# Designing a minibinder for RhaR, swap by swap

A tyrosine ring sits among valines and leucines on a helical surface of RhaR, an HTH-type transcriptional activator from Bacteroidota. That surface is the site for a 64-residue, three-helix binder. All structures and effects on binding here are computed estimates, with no experiment behind them.

Target: MLFWAAHNFRQREAASERIEKFSAVSGSGITVALVVSQYLEQSASSGTLARFESITKAFRKILERDFITVKKPAEYAQALNISTAYLNECVKNTTGHSVSYHIQERIILEAKRLLYHSNQSVKEIAAELGYDDYPYFSRLFSKVTGHTALSFRKKNRD

Starting binder: MSPYEQFLAQVEKIIEENATPEEMDQYYEIFREYEEEYVKEGNEPVANVFRGLMKVVEKLKARQ

A model of the two together, with the target as the first chain:
């Protein structure tokens, strides 16, 4: 169904509807519609969007399995037998975010769960998530969430 | 630049050169509607193309 939806956008089954929607914005709207349609057609003709989705799905599966022990995008790319640059291209195209973003988000999600469901110190949580340097982990948590780990716990645990 | 980045830059240029702020809002809403439709169909790669286009409009509006 993913290929069908991209195919239909490209195949102009709703061409008059798509042109009308964009042309109602301005005359340049037709040009935008054509550029978007051409990109999707080129990507689908090469199988590119399906390949990006397949690789991203495989990455997410490995991430869920290994995020405690594998922190570097290059190691995930190696596990998939592709370059780090290509993995980032696939993941960015499919999700809008880099490989590093997803790794950090998965770690922080687990940190939030541990902060909510346990009385472990921040140092203990960092160690459980594979960080020997808990000050680094604390800075990562703050960077991603906008709050310290302790502040997050106090605000969100009932 | 990757083909995706080249594509986004091409659309950015067209909108920046030709759209009023009100028309930028209209482009955003059209892109958002497509994104929602493809999310409902489970087509995340195509939905993400429209998310990227929404970010292009946000970037242009921030320059206003």
């Amino acid at each position: 169904m993913l290929f069908w939806a991209a195919h239909n956008f490209r195949q102009r089954e709703a061409a008059s509807e798509r042109i009308e929607k964009f042309s109602a914005v301005s005359g340049s709207g037709i040009t935008v519609a054509l550029v978007v349609s051409q990109y999707l057609e080129q990507s689908a003709s090469s199988g590119t969007l399906a390949r990006f989705e397949s690789i991203t799905k495989a990455f997410r599966k490995i991430l869920e399995r290994d995020f405690i022990t594998v922190k570097k995008p290059a190691e995930y790319a190696q596990a998939l037998n592709i370059s780090t640059a290509y993995l980032n291209e696939c993941v960015k195209n499919t999700t809008g975010h880099s490989v590093s973003y997803h790794i950090q988000e998965r770690i922080i999600l687990e940190a939030k769960r541990l902060l909510y469901h346990s009385n472990q110190s921040v140092k203990e949580i960092a160690a459980e998530l594979g960080y020997d340097d808990y000050p680094y982990f604390s800075r990562l948590f703050s960077k991603v969430t906008g709050h310290t780990a302790l502040s997050f716990r106090k605000k969100n645990r009932d | 630049m990757s083909p995706y980045e080249q594509f986004l830059a091409q659309v950015e240029k067209i909108i920046e050169e030709n759209a009023t702020p009100e028309e930028m809002d209209q482009y955003y809403e059209i892109f958002r509607e497509y994104e929602e439709e493809y999310v409902k169909e489970g087509n995340e790669p195509v939905a993400n193309v429209f998310r990227g286009l929404m970010k292009v409009v946000e970037k242009l509006k921030a320059r206003q």

Each round makes swaps in the binder's parent sequence, the best design so far. Swaps made together share the credit or blame.

## I14P and I30E

Binder Ile14 rests on target Thr31 and Val32, and binder Ile30 on target Lys21 and Phe22. On a budget that covers only improved binding, do I14P and I30E qualify?

They don't; predicted binding falls sharply, and no reliable complex emerges. Proline probably disrupts helix 1, while glutamate puts charge against an aromatic ring.

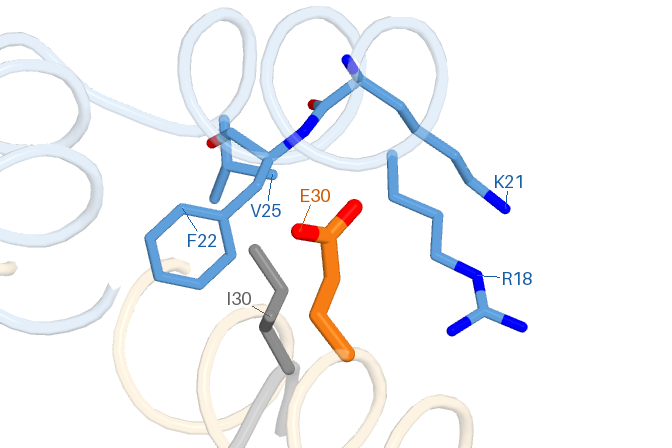
I30E near target Arg18, Lys21, Phe22 and Val25, with the old side chain gray, the new orange and the target's residues blue. Dashes in these pictures mark polar contacts in a single prediction; the discussion ignores those that don't recur across predictions.

## Y4L and Q10K

In helix 1, Tyr4 leans on target Tyr39, and Gln10 on target Val35. Are Y4L and Q10K a good idea for binding?

Good idea; predicted affinity rises, and both carry forward. They keep the same partners, while binder Glu44 gains a salt bridge to target Arg60. The benefit may therefore be indirect.

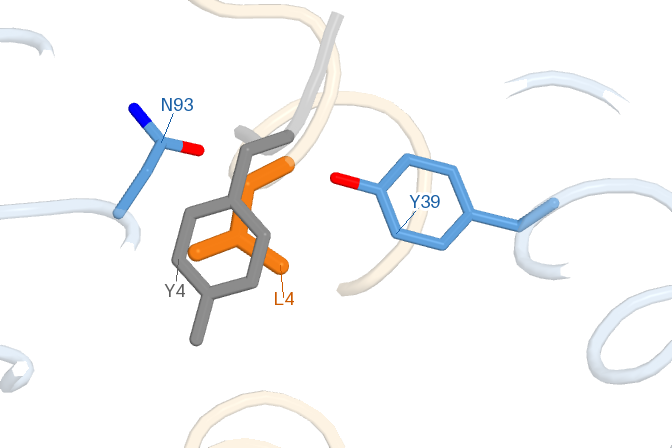
Y4L with target Tyr39 and Asn93.

## F7M and Y34K

Binder Phe7 covers target Val35, Val36 and Tyr39; Tyr34, in helix 2, meets target Arg18, Lys21 and Phe22. How do F7M and Y34K rate?

Neutral, the model suggests, so the parent stays. Methionine reaches the same three residues. Lysine pairs with target Glu17 but sits near positive Arg18, so attraction and repulsion may cancel.

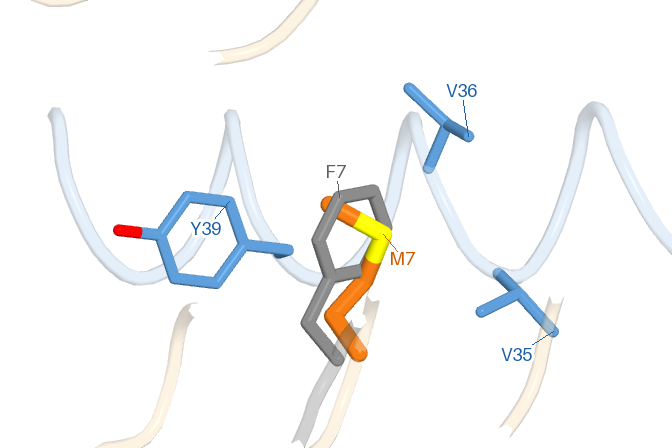
F7M with target Val35, Val36 and Tyr39.

## L4F and Y27F

Binder Leu4 touches target Tyr39. Tyr27, in helix 2, lies against target Phe22, Val25, Gly29 and Val32, hydrogen-bonding to Ser26, Ser28 and the Gly29 backbone. Do L4F and Y27F earn a place in the budget?

They don't; modeled binding goes down. Both rings keep the packing, but the hydrogen bonds vanish, as does the distant bridge to target Arg60. Uncompensated polar losses may be responsible.

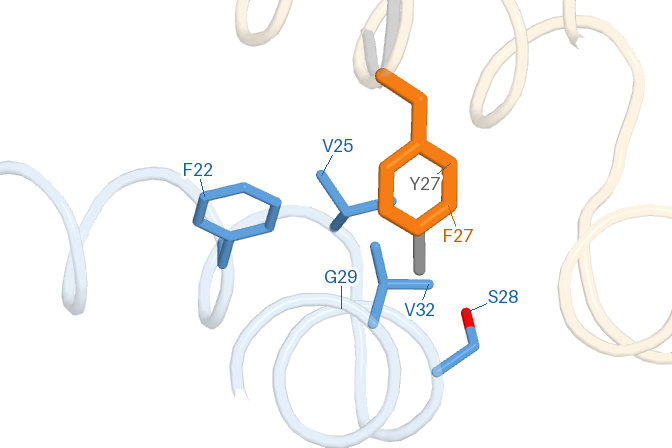
Y27F with target Phe22, Val25, Ser28, Gly29 and Val32, the old binder overlaid on the new pose.

## Y27H, P45V and V49Y

Binder Tyr27 retains those contacts. In helix 3, Pro45 touches target Leu49, Glu53 and Thr94, and Val49 touches target Tyr39 and Leu40. Good idea or bad to try Y27H, P45V and V49Y?

Good; computed affinity climbs, and all three join the parent. Histidine touches less but keeps a bond to target Ser28. Valine adds target Phe52, while tyrosine adds target Leu49 and a hydrogen bond to Asn93. Fuller packing by helix 3 plausibly drives the gain.

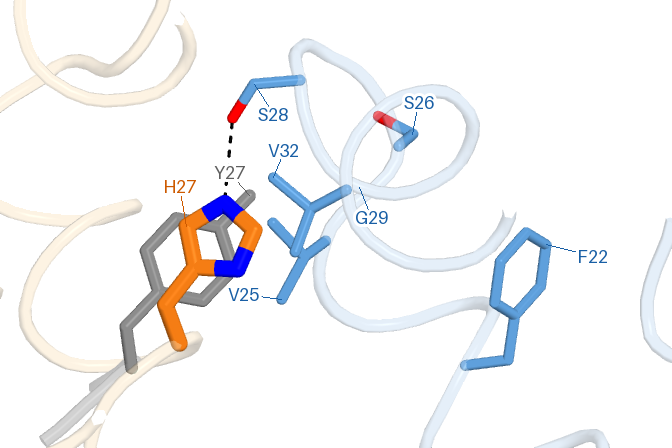
Y27H with target Phe22, Val25, Ser26, Ser28 and Val32.

## F7I, I15L and E33K

Binder Phe7 sits on its hydrophobic patch, Ile15 touches target Val32, and Glu33 pairs with target Lys21. What is the verdict on F7I, I15L and E33K?

Very harmful, by prediction, with no dependable pose. Lysine would face a like charge, and branched isoleucine may fit poorly where a flat ring lay.

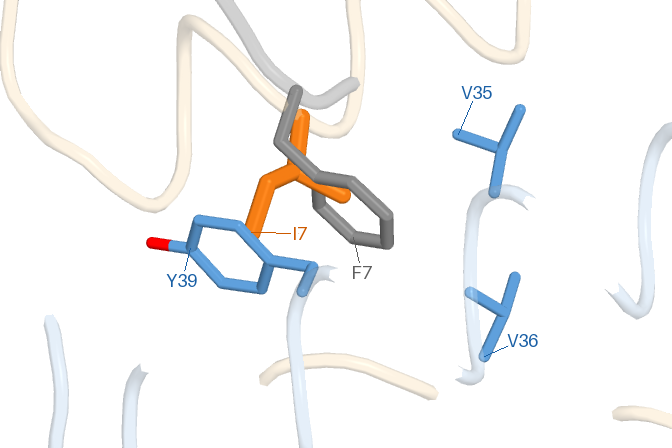
F7I overlaid on the parent's pose, with target Val35, Val36 and Tyr39.

## H27M and F50E

Binder His27 contacts target Val25, Ser28 and Val32; Phe50, in helix 3, rests on target Val36 and Leu40. Are H27M and F50E worth funding?

They are; predicted binding goes up, and both are kept. Methionine lies against target Phe22 and Val25, so position 27 can evidently do without hydrogen bonds. Glutamate trades greasy contacts for a salt bridge with target Arg18, perhaps a better use of that position.

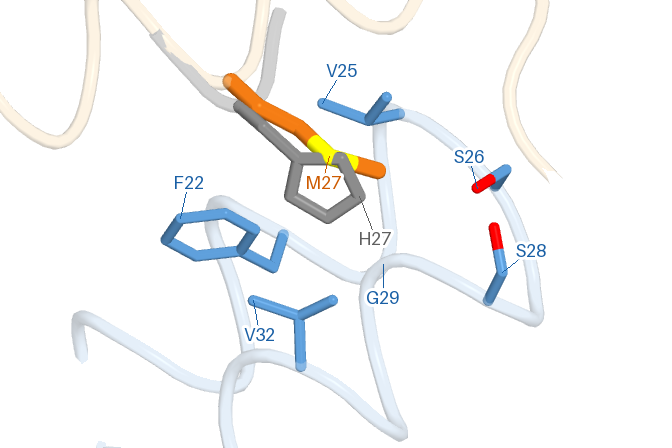
H27M with target Phe22, Val25, Ser28 and Val32.

## M27I and Y34H

Binder Met27 touches target Phe22 and Val25, while Tyr34 rests on target Arg18 and bonds to its backbone. Are M27I and Y34H a good move?

A bad one; expected binding drops steeply. The binder shifts, bringing isoleucine to target Gly29, Ile30 and Ala33, and histidine to target Ser37. The shorter side chains may be unable to hold the original placement.

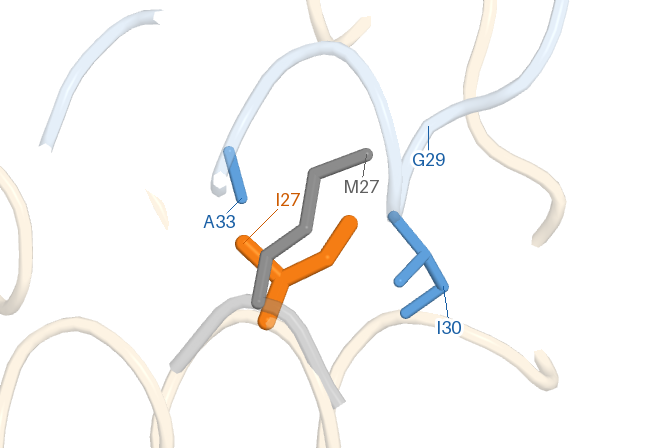
M27I with target Gly29, Ile30 and Ala33, the old binder overlaid on the new pose.

## F7H and Y49L

Binder Phe7 and Tyr49 both touch target Tyr39, with Tyr49 also reaching target Leu40, Leu49 and Asn93. How would you rate F7H and Y49L?

Strongly harmful in the model, which finds no trustworthy complex. Histidine is probably too polar for the valine patch, and leucine cannot supply tyrosine's hydrogen bond.

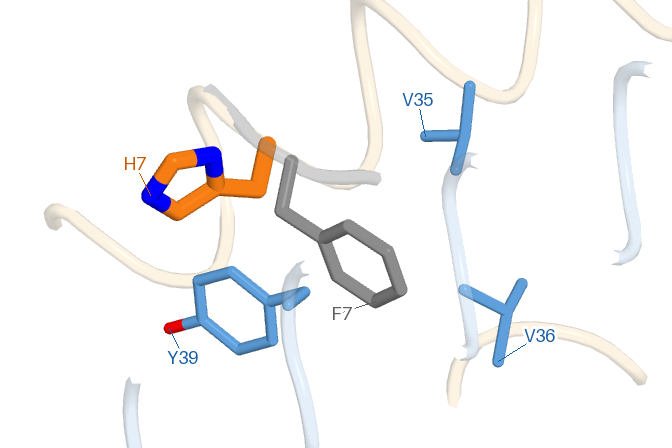
F7H overlaid on the parent's pose, with target Val35, Val36 and Tyr39.

## L4R and E44K

Binder Leu4 now touches target Asn93; Glu44, in helix 3, pairs with target Arg60 and rests on Thr94. Do L4R and E44K make the cut?

They don't; computed binding is far weaker. Arginine still meets Asn93, but the bridge disappears and binder Asn48 loses hydrogen bonds to the target backbone. Reversing the charge near Arg60 likely loosens helix 3.

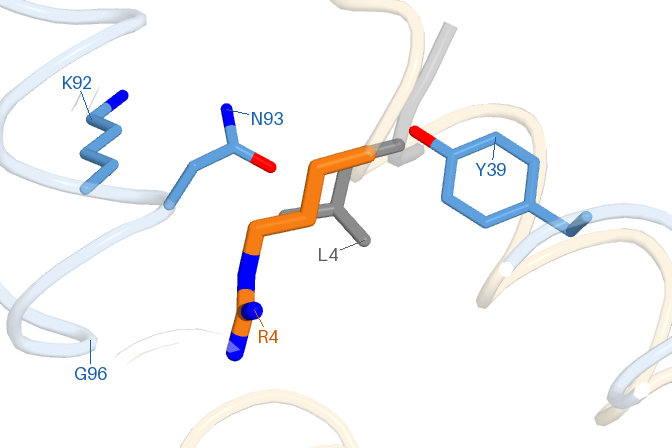
L4R with target Tyr39, Lys92, Asn93 and Gly96.

## V11F, F31A and N43E

Binder Val11 grazes target Val32, Val35 and Val36, Phe31 presses on target Phe22 and Val32, and loop residue Asn43 brushes target Glu53. Good idea or bad: V11F, F31A and N43E?

Bad; predicted binding plunges, with no convincing pose. Phenylalanine may crowd the interface, alanine leave a cavity, and glutamate repel Glu53.

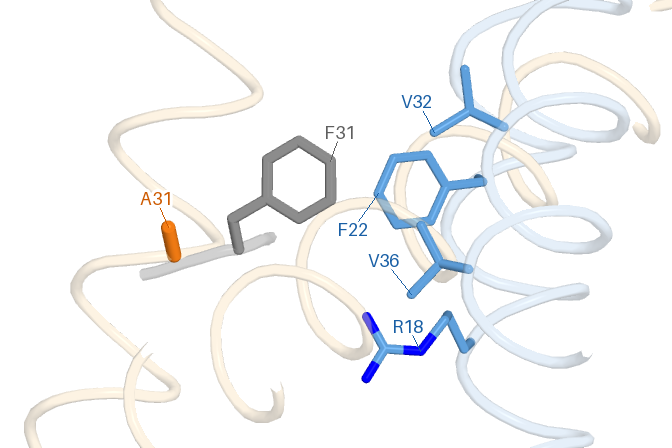
F31A overlaid on the parent's pose, with target Arg18, Phe22, Val32 and Val36.

## E41G and R51H

Binder Glu41 has no lasting target partner, and Arg51 only skims target Thr95. Where do E41G and R51H rate?

Neutral, most likely; modeled binding holds steady and the parent remains. Neither newcomer keeps a target contact, suggesting both positions are peripheral.

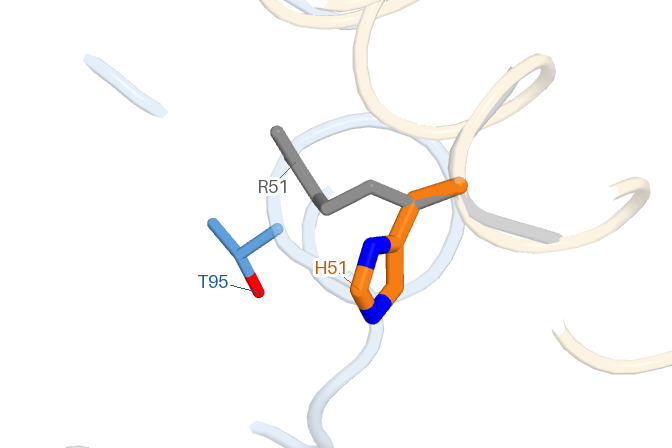
R51H with target Thr95.

## E23D, Q26E and E41K

In helix 2, Glu23 and Gln26 lean on target Val25, Glu23 also touches target Ser26, and Glu41 lacks a steady partner. Would E23D, Q26E and E41K justify the spending?

They wouldn't; predicted binding falls a long way. The binder moves, taking aspartate to target Gly29 and glutamate to target Ile30, while lysine hardly engages. Shortening one side chain and charging another may spoil the fit around Val25.

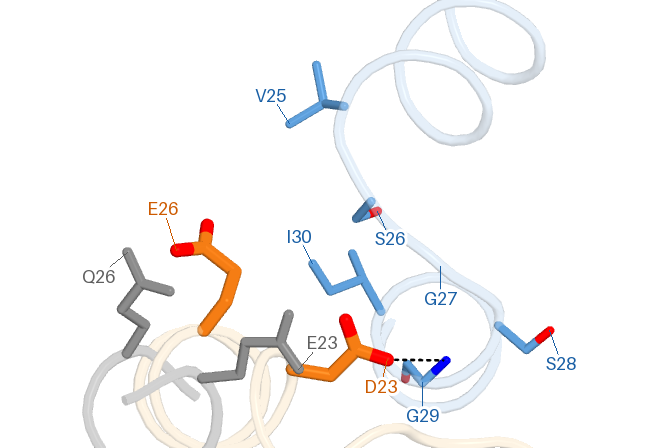
E23D and Q26E with target Val25, Ser26, Gly29 and Ile30.

## F7M and M27L

Binder Phe7 spans target Val35, Val36 and Tyr39, and Met27 meets target Phe22 and Val25. Are F7M and M27L a sound idea?

No; expected affinity drops heavily. Leucine keeps both partners, but Met7 misses Val35 and helix 3 loses packing. F7M seemed tolerable alongside Y34K, so leucine or the changed surroundings may be responsible; the contacts don't settle it.

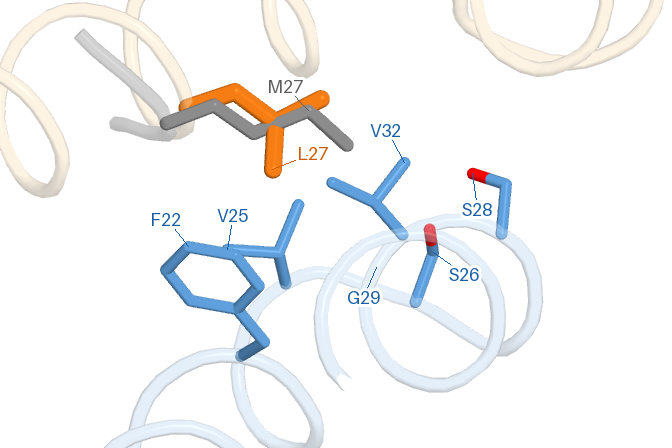
M27L with target Phe22, Val25 and Val32.

## P3V and F7Y

Binder Pro3 grazes target Tyr39, beside the patch under Phe7. What rating do P3V and F7Y get?

Very harmful, as computed. Valine settles on Tyr39, while the new tyrosine leaves target Val36 and bonds to Gln42. Its hydroxyl may pull the ring out of place, and binder Tyr49 also loses its bond to target Asn93.

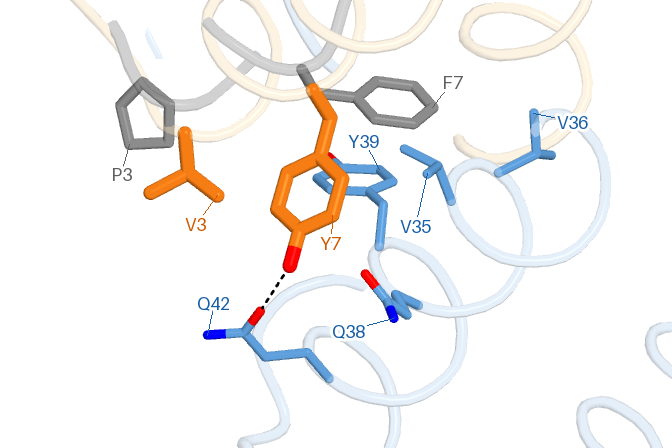
F7Y and P3V with target Val35, Val36, Gln38, Tyr39 and Gln42.

## N43S and E44D

Binder Asn43 lightly touches target Glu53, and Glu44 bridges to target Arg60. Do N43S and E44D qualify for the budget?

They don't; predicted binding collapses, leaving no credible pose. Aspartate may be too short for the bridge, or serine may reshape the loop.

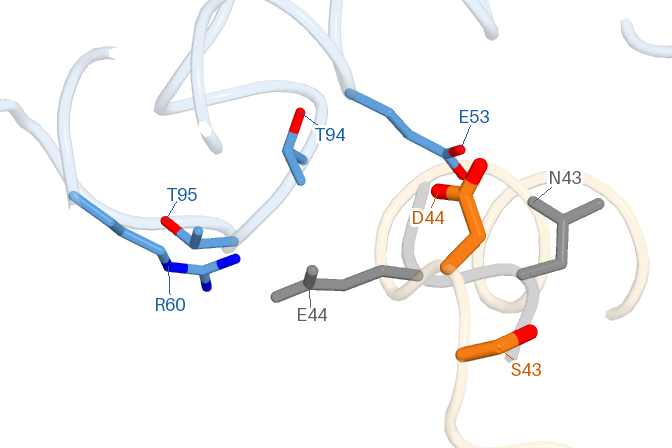
E44D and N43S overlaid on the parent's pose, with target Glu53, Arg60, Thr94 and Thr95.

## What does RhaR want from a binder?

The best design comes from the H27M and F50E round. It carries Y4L, Q10K, Y27M, P45V, V49Y and F50E, and is predicted to bind far better than the start.

Final binder: MSPLEQFLAKVEKIIEENATPEEMDQMYEIFREYEEEYVKEGNEVVANYERGLMKVVEKLKARQ

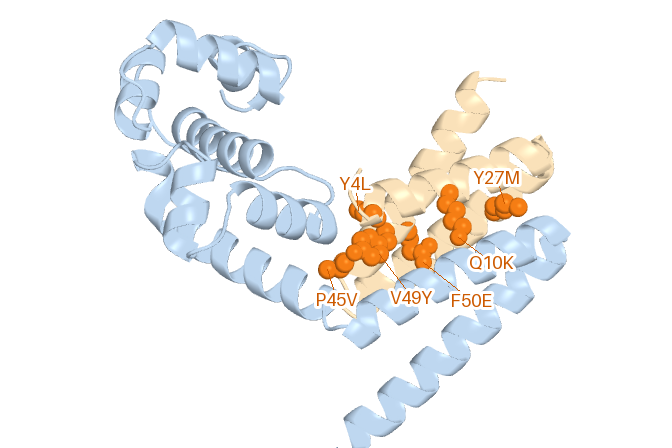
The final complex, with the target pale blue, the binder pale orange and changed side chains as orange spheres.

The predictions favor a hydrophobic center. Binder Phe7 covers target Val35, Val36 and Tyr39, while binder Ile14, Ile30, Phe31 and flexible Met27 cover the stretch from target Phe22 to Val32. In helix 3, Val45 and Tyr49 fill the surface around target Leu49, and Asn48 hydrogen-bonds to the target backbone.

Around that center, they favor glutamates at binder positions 33, 44 and 50, facing target Lys21, Arg60 and Arg18. They disfavor designs with reversed charges at 33 or 44, a shorter acid at 44, proline at 14, polar rings at 7, or leucine or isoleucine at 27, though each of these was tried only alongside other swaps.